The binder covers a patch of the FKBP-type PPIase domain of Helicobacter pylori trigger factor, where a hydrophobic pocket lies between a strand and several polar loops. The binder is a nanobody, numbered sequentially along its chain rather than by an antibody scheme. Every structure and binding effect here is a computational prediction, with no experiment behind it.

Target sequence: DDKLTIDFEGFIDNAPFEGGKAENFNLILGSKQMLEDFEKALLGMQAGEEKEFPLTFPSKYHAEHLAGKEAFFKVKLHQIQAREML

Starting nanobody: EVQLVESGGGLVQAGGSLRLSCVASGIIDNLDNMAWYRQPPGNERDWVATIEPFAVEYADSVKGRFTVSRDNAKNTLYLQMNSLEPEDTATYYCWDDDRKIWGQGTLVTVSS

At the start, the nanobody's CDR2 places Phe54 in the pocket, while CDR1 lies along the target's Phe25, Asn26 and Ile28. Each mutant is made from the working design, the best so far, and compared with it. Mutations are always in the binder.

## Position 30 to glycine

Binder Asn30, in CDR1, only grazes target Asn26 and Gln33. Does p.Asn30Gly undermine what the working design already does well?

Yes, predicted binding falls sharply, and no reliable pose emerges. Such light contacts hardly explain the loss, though glycine may make the loop too flexible.

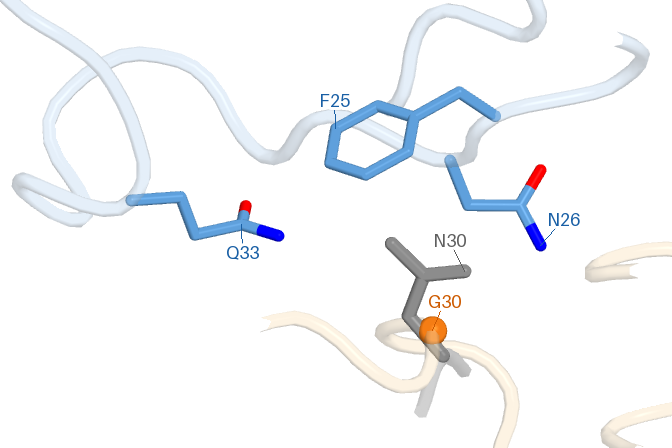
The site of p.Asn30Gly near Phe25, Asn26 and Gln33, with the old side chain gray, the new residue orange and the target blue. Dashes in these pictures mark polar contacts in a single prediction; the text goes by what most predictions agree on, which may be fewer bonds.

## Position 57 to tyrosine

Binder Glu57, in CDR2, brushes target His62 and Ala63. Does p.Glu57Tyr improve binding?

No, predicted binding declines, and the mutant cannot be placed with confidence. A bulky ring may suit this polar edge less well than a flexible acid.

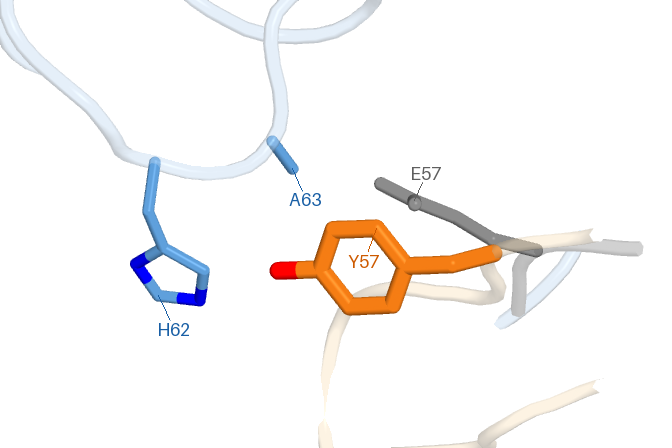
The p.Glu57Tyr mutation beside target His62 and Ala63.

## Position 58 to tryptophan

Binder Tyr58 rests on target Glu18 and hydrogen-bonds to it. What is the outcome of p.Tyr58Trp?

Predicted binding is reduced, with no dependable pose. Tryptophan stays aromatic but lacks the hydroxyl, and its own donor probably sits in the wrong place for Glu18.

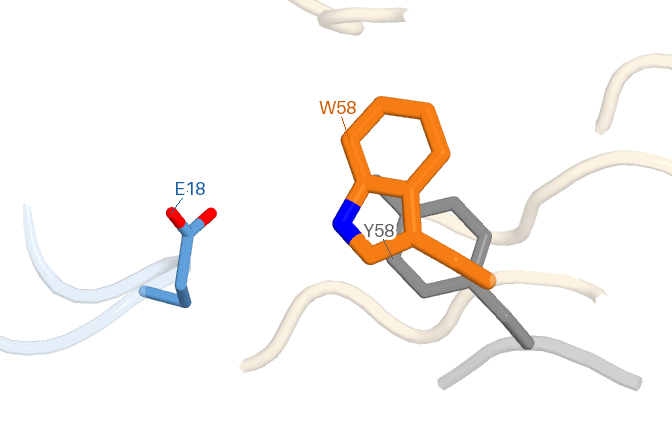
The p.Tyr58Trp mutation beside target Glu18.

## Positions 30 and 56

Binder Asn30 lightly touches target Asn26 and Gln33, and Val56 packs against target Glu18. Do p.Asn30Ile and p.Val56Ala undermine the working design?

Yes, severely, in a prediction that leaves the pose uncertain. Isoleucine removes a polar amide and alanine offers less packing surface; either could be responsible.

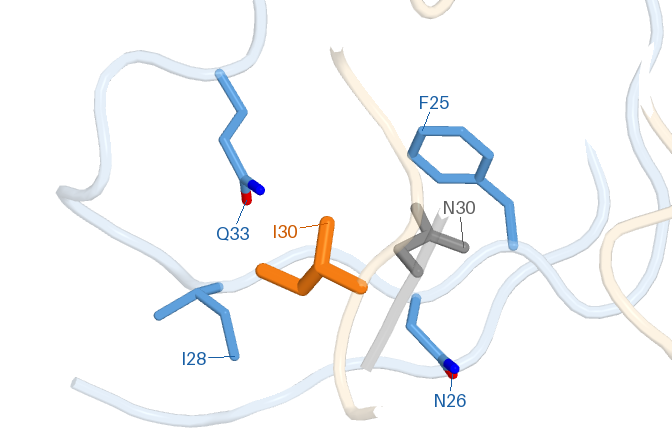
The p.Asn30Ile mutation near target Phe25, Asn26, Ile28 and Gln33.

## Positions 29 and 54

Binder Asp29 forms a salt bridge with target Lys3, makes a backbone hydrogen bond to Asn26 and leans on Ile28. Phe54 sits among target Phe8, Met34, Leu35, Phe38, Phe57 and Phe73. Is binding better with p.Asp29Pro and p.Phe54Tyr?

No, it is predicted to weaken, and no clear pose is found. Proline has neither a charge nor a backbone NH, while tyrosine brings a hydroxyl to a greasy pocket. Their effects cannot be separated.

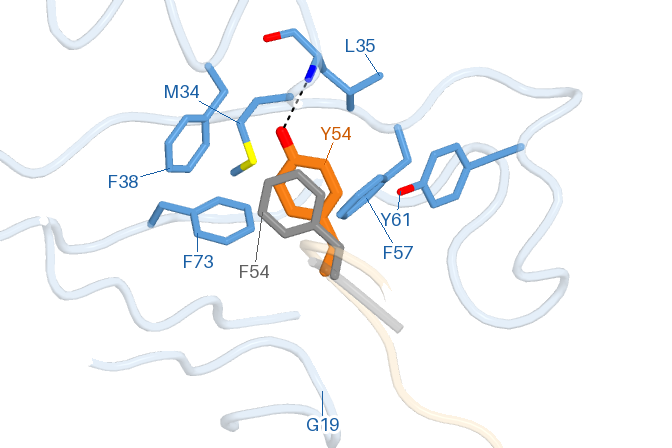
The p.Phe54Tyr mutation among target Met34, Leu35, Phe38, Phe57 and Phe73.

## Position 56 to proline

Binder Val56 lies against target Glu18. What does p.Val56Pro do to binding?

It causes a large predicted reduction, without a trustworthy pose. Proline restricts the backbone and may distort the CDR2 turn that presents residue 54.

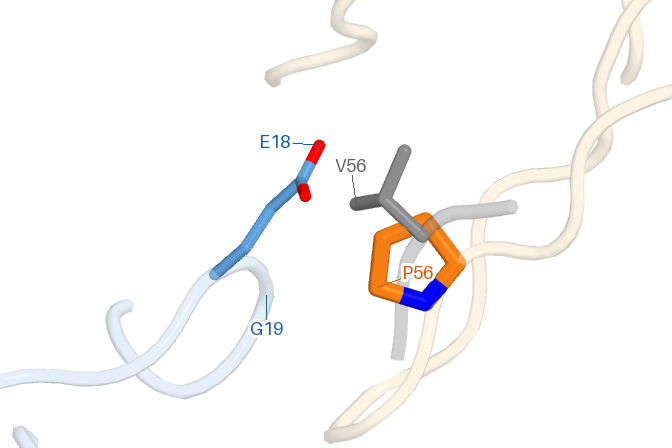
The p.Val56Pro mutation beside target Glu18 and Gly19.

## Positions 32, 52 and 54

Binder Asp32 packs against target Phe25 and Gln33, hydrogen-bonding to the latter. Glu52 touches and hydrogen-bonds to target His62, and Phe54 occupies the pocket. Do p.Asp32His, p.Glu52Thr and p.Phe54Met undermine these strengths?

No, they are predicted to build on them, and this mutant becomes the working design. His32 keeps the old contacts and adds a hydrogen bond to the target's Asn26 backbone. Thr52 still holds His62, and Met54 reaches the same pocket residues except Phe38. Binder Ala55 gains a backbone-to-backbone hydrogen bond with target Gly19, and Glu57 settles against Ala63. Shorter or more pliable side chains may let CDR2 sit closer, but no single mutation can take the credit.

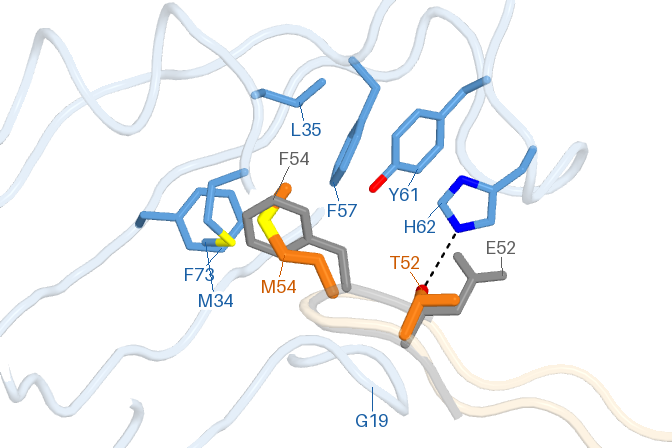
The p.Phe54Met and p.Glu52Thr mutations near target Met34, Leu35, Phe57, His62 and Phe73.

## Positions 30, 32 and 55

Binder Asn30 now hydrogen-bonds to target Gln33, His32 engages Phe25, Asn26 and Gln33, and Ala55 pairs with the Gly19 backbone. Do p.Asn30Thr, p.His32Tyr and p.Ala55Asn improve binding?

No, computed binding declines. Thr30 switches to target Asn26, Tyr32 reaches Leu27 and hydrogen-bonds to Ser31 and the Ile28 backbone, and Asn55 adds Ala63 and His65. However, binder Asp29 loses its salt bridge to Lys3, and Thr52 leaves His62. The new contacts seem to come at the expense of more useful ones.

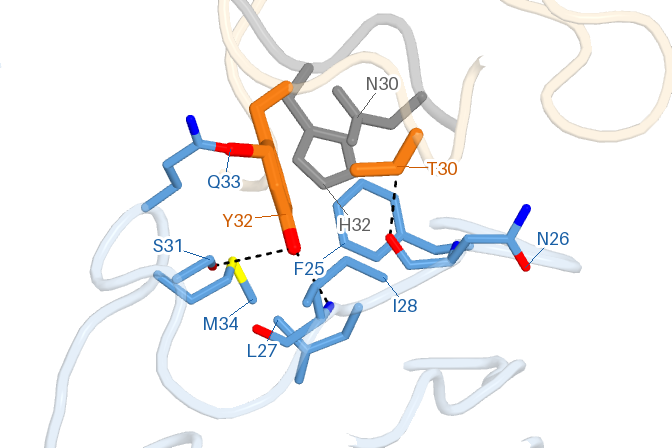
The p.His32Tyr and p.Asn30Thr mutations near target Phe25, Asn26, Leu27, Ile28, Ser31 and Gln33.

## Positions 53 and 98

Binder Pro53 nestles against target Phe25 and Met34, while Asp98 in CDR3 skims Gln33. What comes of p.Pro53Arg with p.Asp98Gln?

The prediction is a steep reduction, with no settled pose. A long, charged arginine is a plausible misfit on this nonpolar spot, although the change at 98 may contribute.

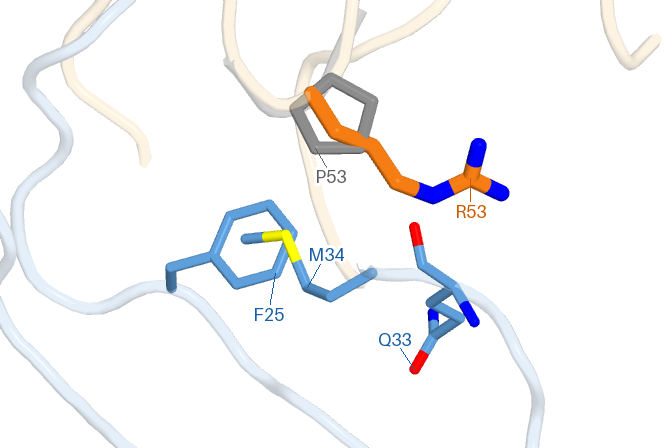
The p.Pro53Arg mutation near target Phe25, Gln33 and Met34.

## Positions 53 and 58

Binder Pro53 contacts target Phe25 and Met34, and Tyr58 hydrogen-bonds to Glu18. Do p.Pro53Lys and p.Tyr58Lys undermine the working design?

Yes, predicted binding weakens. Lys58 forms a salt bridge with target Glu18, but Lys53 trades the hydrophobic pair for Gln33. Binder His32 also loses its Phe25 packing and its hydrogen bonds. An exposed salt bridge and some added contacts from binder Asn30 and Thr67 apparently cannot compensate.

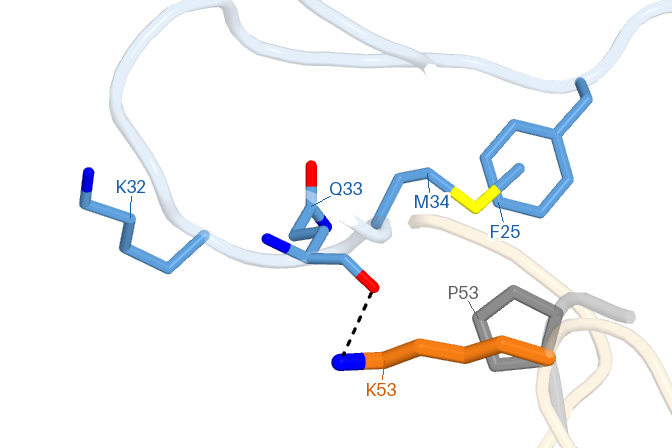
The p.Pro53Lys mutation near target Phe25, Lys32, Gln33 and Met34.

## Positions 29, 30 and 54

Binder Asp29 holds target Lys3 and Asn26, Asn30 bonds to Gln33, and Met54 lies in the pocket. Does the mutant with p.Asp29Gln, p.Asn30Gly and p.Met54Tyr bind better?

No, it is expected to bind less well. Gln29 loses the salt bridge and scarcely reaches Asn26, and Gly30 makes no lasting contact. Tyr54 gains Phe38 and a hydrogen bond to the Leu35 backbone but loses Phe8. The loosened CDR1 is a likely cause, though tyrosine may share the blame.

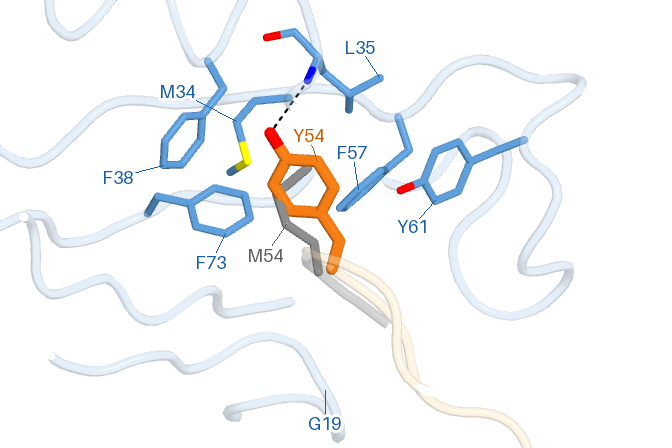
The p.Met54Tyr mutation among target Met34, Leu35, Phe38, Phe57 and Phe73.

## Position 55 to asparagine

Binder Ala55 hydrogen-bonds to target Gly19, backbone to backbone. What is the outcome of p.Ala55Asn alone?

Predicted binding drops greatly, and the pose becomes unreliable. Asparagine kept that bond in the earlier triple mutant, so a simple clash is doubtful, but the larger side chain may unsettle the loop's seating.

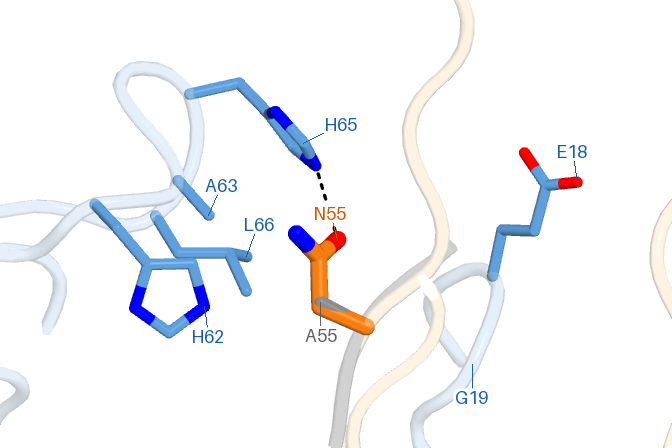
The p.Ala55Asn mutation near target Gly19, His62, Ala63 and His65.

## Position 53 to leucine

Binder Pro53 packs against target Phe25 and Met34. Does p.Pro53Leu undermine that fit?

Yes, the predicted loss is large, and no convincing pose remains. Hydrophobicity alone seems insufficient here; proline's compact ring probably also shapes the turn.

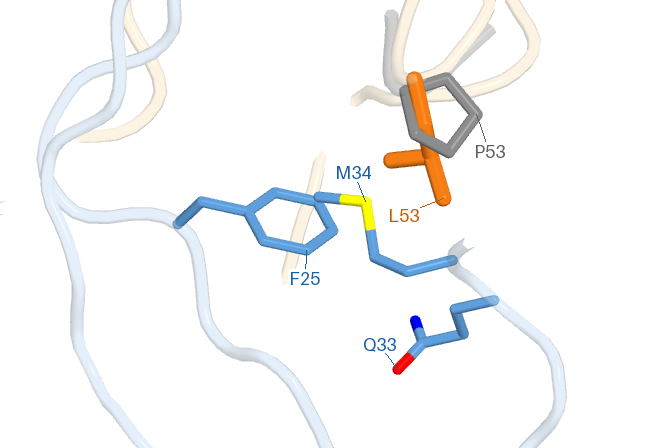
The p.Pro53Leu mutation near target Phe25, Gln33 and Met34.

## Positions 32 and 98

Binder His32 packs against target Phe25 and Gln33 and hydrogen-bonds to Gln33 and the Asn26 backbone. Asp98 hardly reaches Gln33. Do p.His32Thr and p.Asp98Glu improve binding?

Yes, predicted binding improves, and both mutations enter the working design. Thr32 keeps the packing without the hydrogen bonds, while the longer Glu98 bonds to Gln33. Binder Asn30 now touches Asn26 and bonds to its backbone, and Asp29 packs against Lys3. A smaller residue 32 may let CDR1 approach the strand, though either mutation could drive the gain.

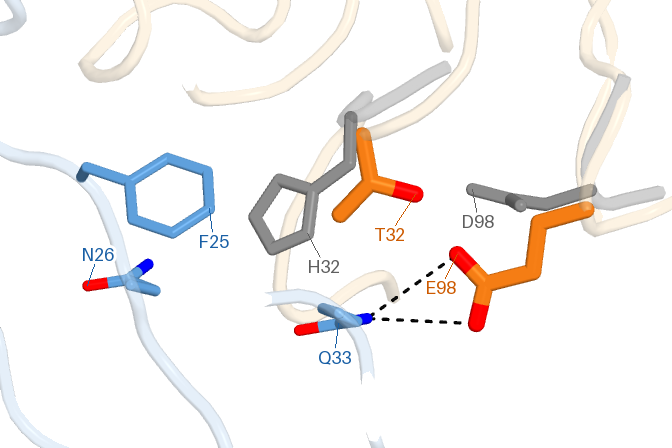
The p.His32Thr and p.Asp98Glu mutations near target Phe25, Asn26 and Gln33.

## Positions 52, 53 and 54

Binder Thr52 holds target His62, Pro53 meets Phe25 and Met34, and Met54 lines the pocket, now including Phe38. What follows from p.Thr52Glu, p.Pro53Val and p.Met54Phe?

Computed binding is much reduced. Val53 and Phe54 keep the same partners, and Glu52 bonds to His62 without packing against it. Farther off, binder Asp29 stops packing against Lys3 and Ile28, and Asn30 loses its Gln33 bond. A reshaped CDR2 may shift the whole nanobody and so disturb CDR1.

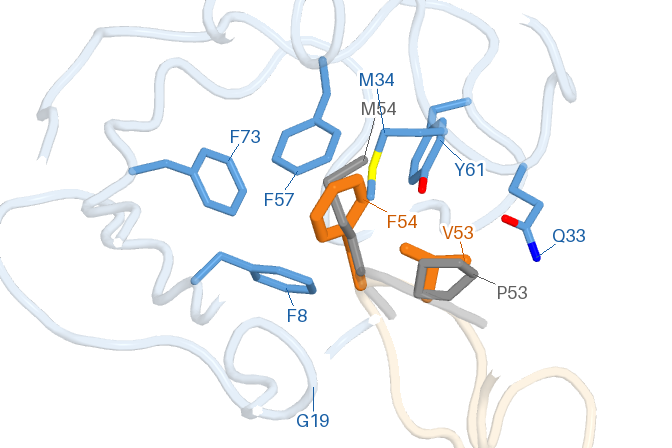
The p.Met54Phe and p.Pro53Val mutations near target Phe8, Met34, Phe57 and Phe73.

## Position 54 to leucine

Binder Met54 touches target Phe8, Met34, Leu35, Phe38, Phe57 and Phe73. Does p.Met54Leu undermine this packing?

No, it builds on it: predicted binding improves, and Leu54 joins the working design. The pocket partners are unchanged, and binder Glu57 gains contact with target His62. Leucine may fit the pocket more snugly and lose less freedom on burial than methionine.

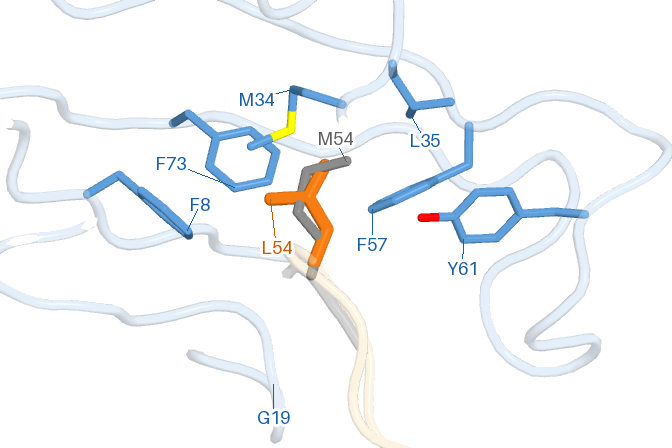
The p.Met54Leu mutation among target Phe8, Met34, Leu35, Phe57 and Phe73.

## Positions 52, 53 and 56

Binder Thr52 engages target His62, Pro53 rests on Phe25 and Met34, and Val56 covers Glu18 and Gly19. Is binding better with p.Thr52Asp, p.Pro53Lys and p.Val56Ala?

No, it is predicted to be far weaker, with no credible pose. Adding charges and trimming nonpolar surface around the pocket could all hurt, and losing proline was already costly by itself.

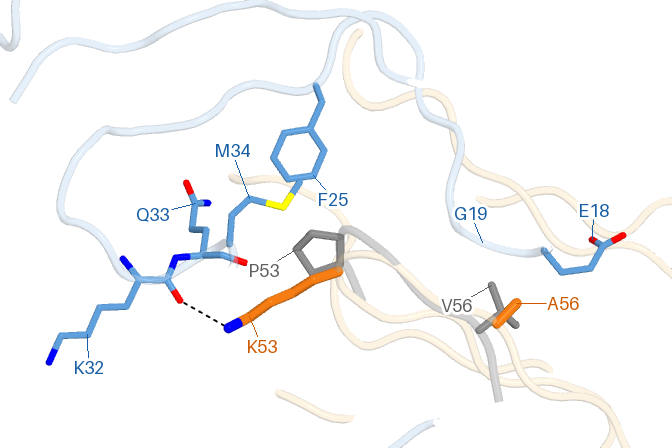
The p.Pro53Lys and p.Val56Ala mutations near target Glu18, Gly19, Phe25 and Met34.

## Position 32 to aspartate

Binder Thr32 packs against target Phe25 and Gln33. What is the outcome of p.Thr32Asp, which restores the starting residue?

The result is a large predicted reduction. Asp32 hydrogen-bonds to Gln33 but leaves Phe25. Binder Asp29 also loses its packing against Lys3, Asn30 its Gln33 bond and Glu57 its His62 contact. The face of Phe25 probably suits a small neutral neighbor better than a carboxylate.

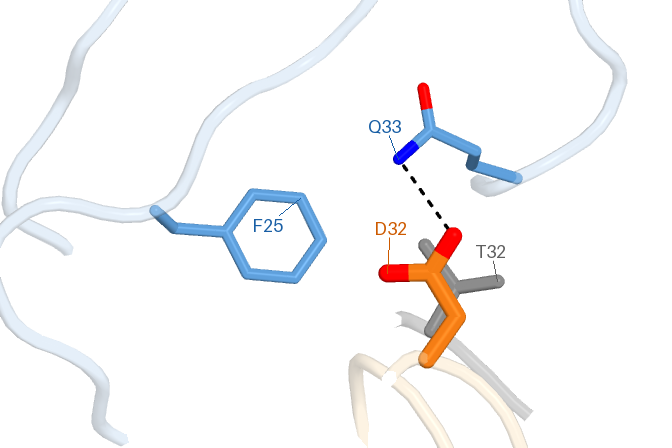
The p.Thr32Asp mutation beside target Phe25 and Gln33.

## Position 30 to tyrosine

Binder Asn30 touches target Asn26 and hydrogen-bonds to its backbone and to Gln33. Does p.Asn30Tyr undermine the working design?

Yes, predicted binding suffers badly. Tyr30 packs against Ile28 and Gln33 but loses the hydrogen bonds, and binder Asp29 parts from Lys3. Since glycine also fares poorly here, asparagine probably offers a useful combination of size and polarity.

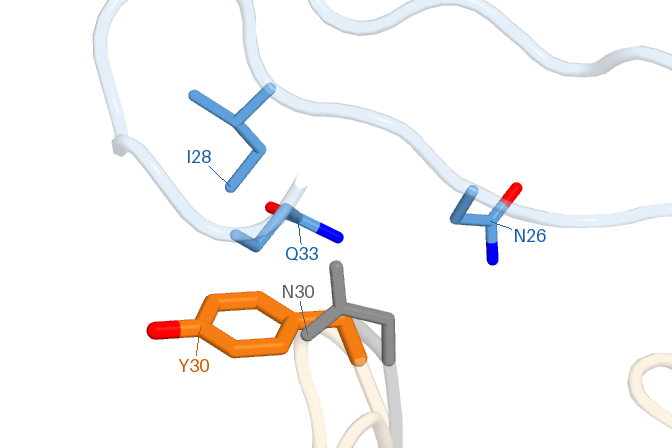
The p.Asn30Tyr mutation near target Asn26, Ile28 and Gln33.

## What the target wants

The best design overall carries p.Asp32Thr, p.Glu52Thr, p.Phe54Leu and p.Asp98Glu relative to the start. It is predicted to bind far better, with a confidently modelled interface.

Final nanobody: EVQLVESGGGLVQAGGSLRLSCVASGIIDNLTNMAWYRQPPGNERDWVATITPLAVEYADSVKGRFTVSRDNAKNTLYLQMNSLEPEDTATYYCWDDERKIWGQGTLVTVSS

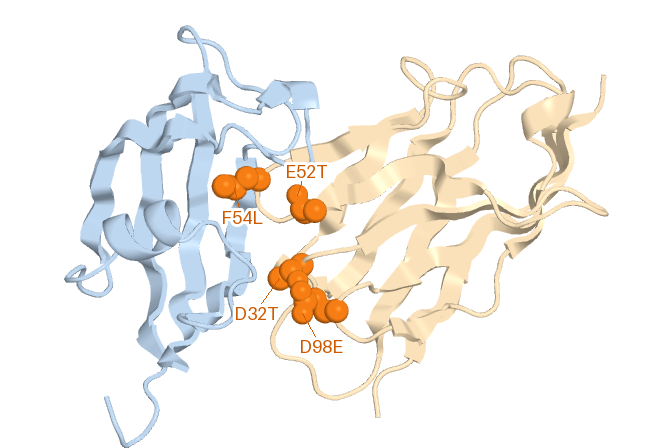
The final complex, with the target pale blue, the binder pale orange and side chains that differ from the start as orange spheres.

In CDR2, the predictions favor a medium-sized aliphatic side chain at 54, leucine above methionine, for the target's phenylalanine-rich pocket. Around it they favor Pro53 against Phe25 and Met34, a small Ala55 by the Gly19 backbone, and Val56 and Tyr58 against Glu18. Thr52 and Glu57 supply polar contacts to the target's His62 and Ala63, although threonine's benefit is never isolated.

In CDR1, they favor an acid at 29 for target Lys3, asparagine at 30 for Asn26 and Gln33, and a small neutral threonine at 32 against Phe25. Framework Asn72 adds contact with target Glu23 through Phe25. The role of binder Glu98 is uncertain, as it is not among the final interface contacts.

The predictions argue against replacing Pro53 or Asn30, putting proline at 56 or aspartate at 32, and enlarging residues 55, 57 or 58. They also discourage adding contacts at the cost of the Lys3 salt bridge or the packing against Phe25.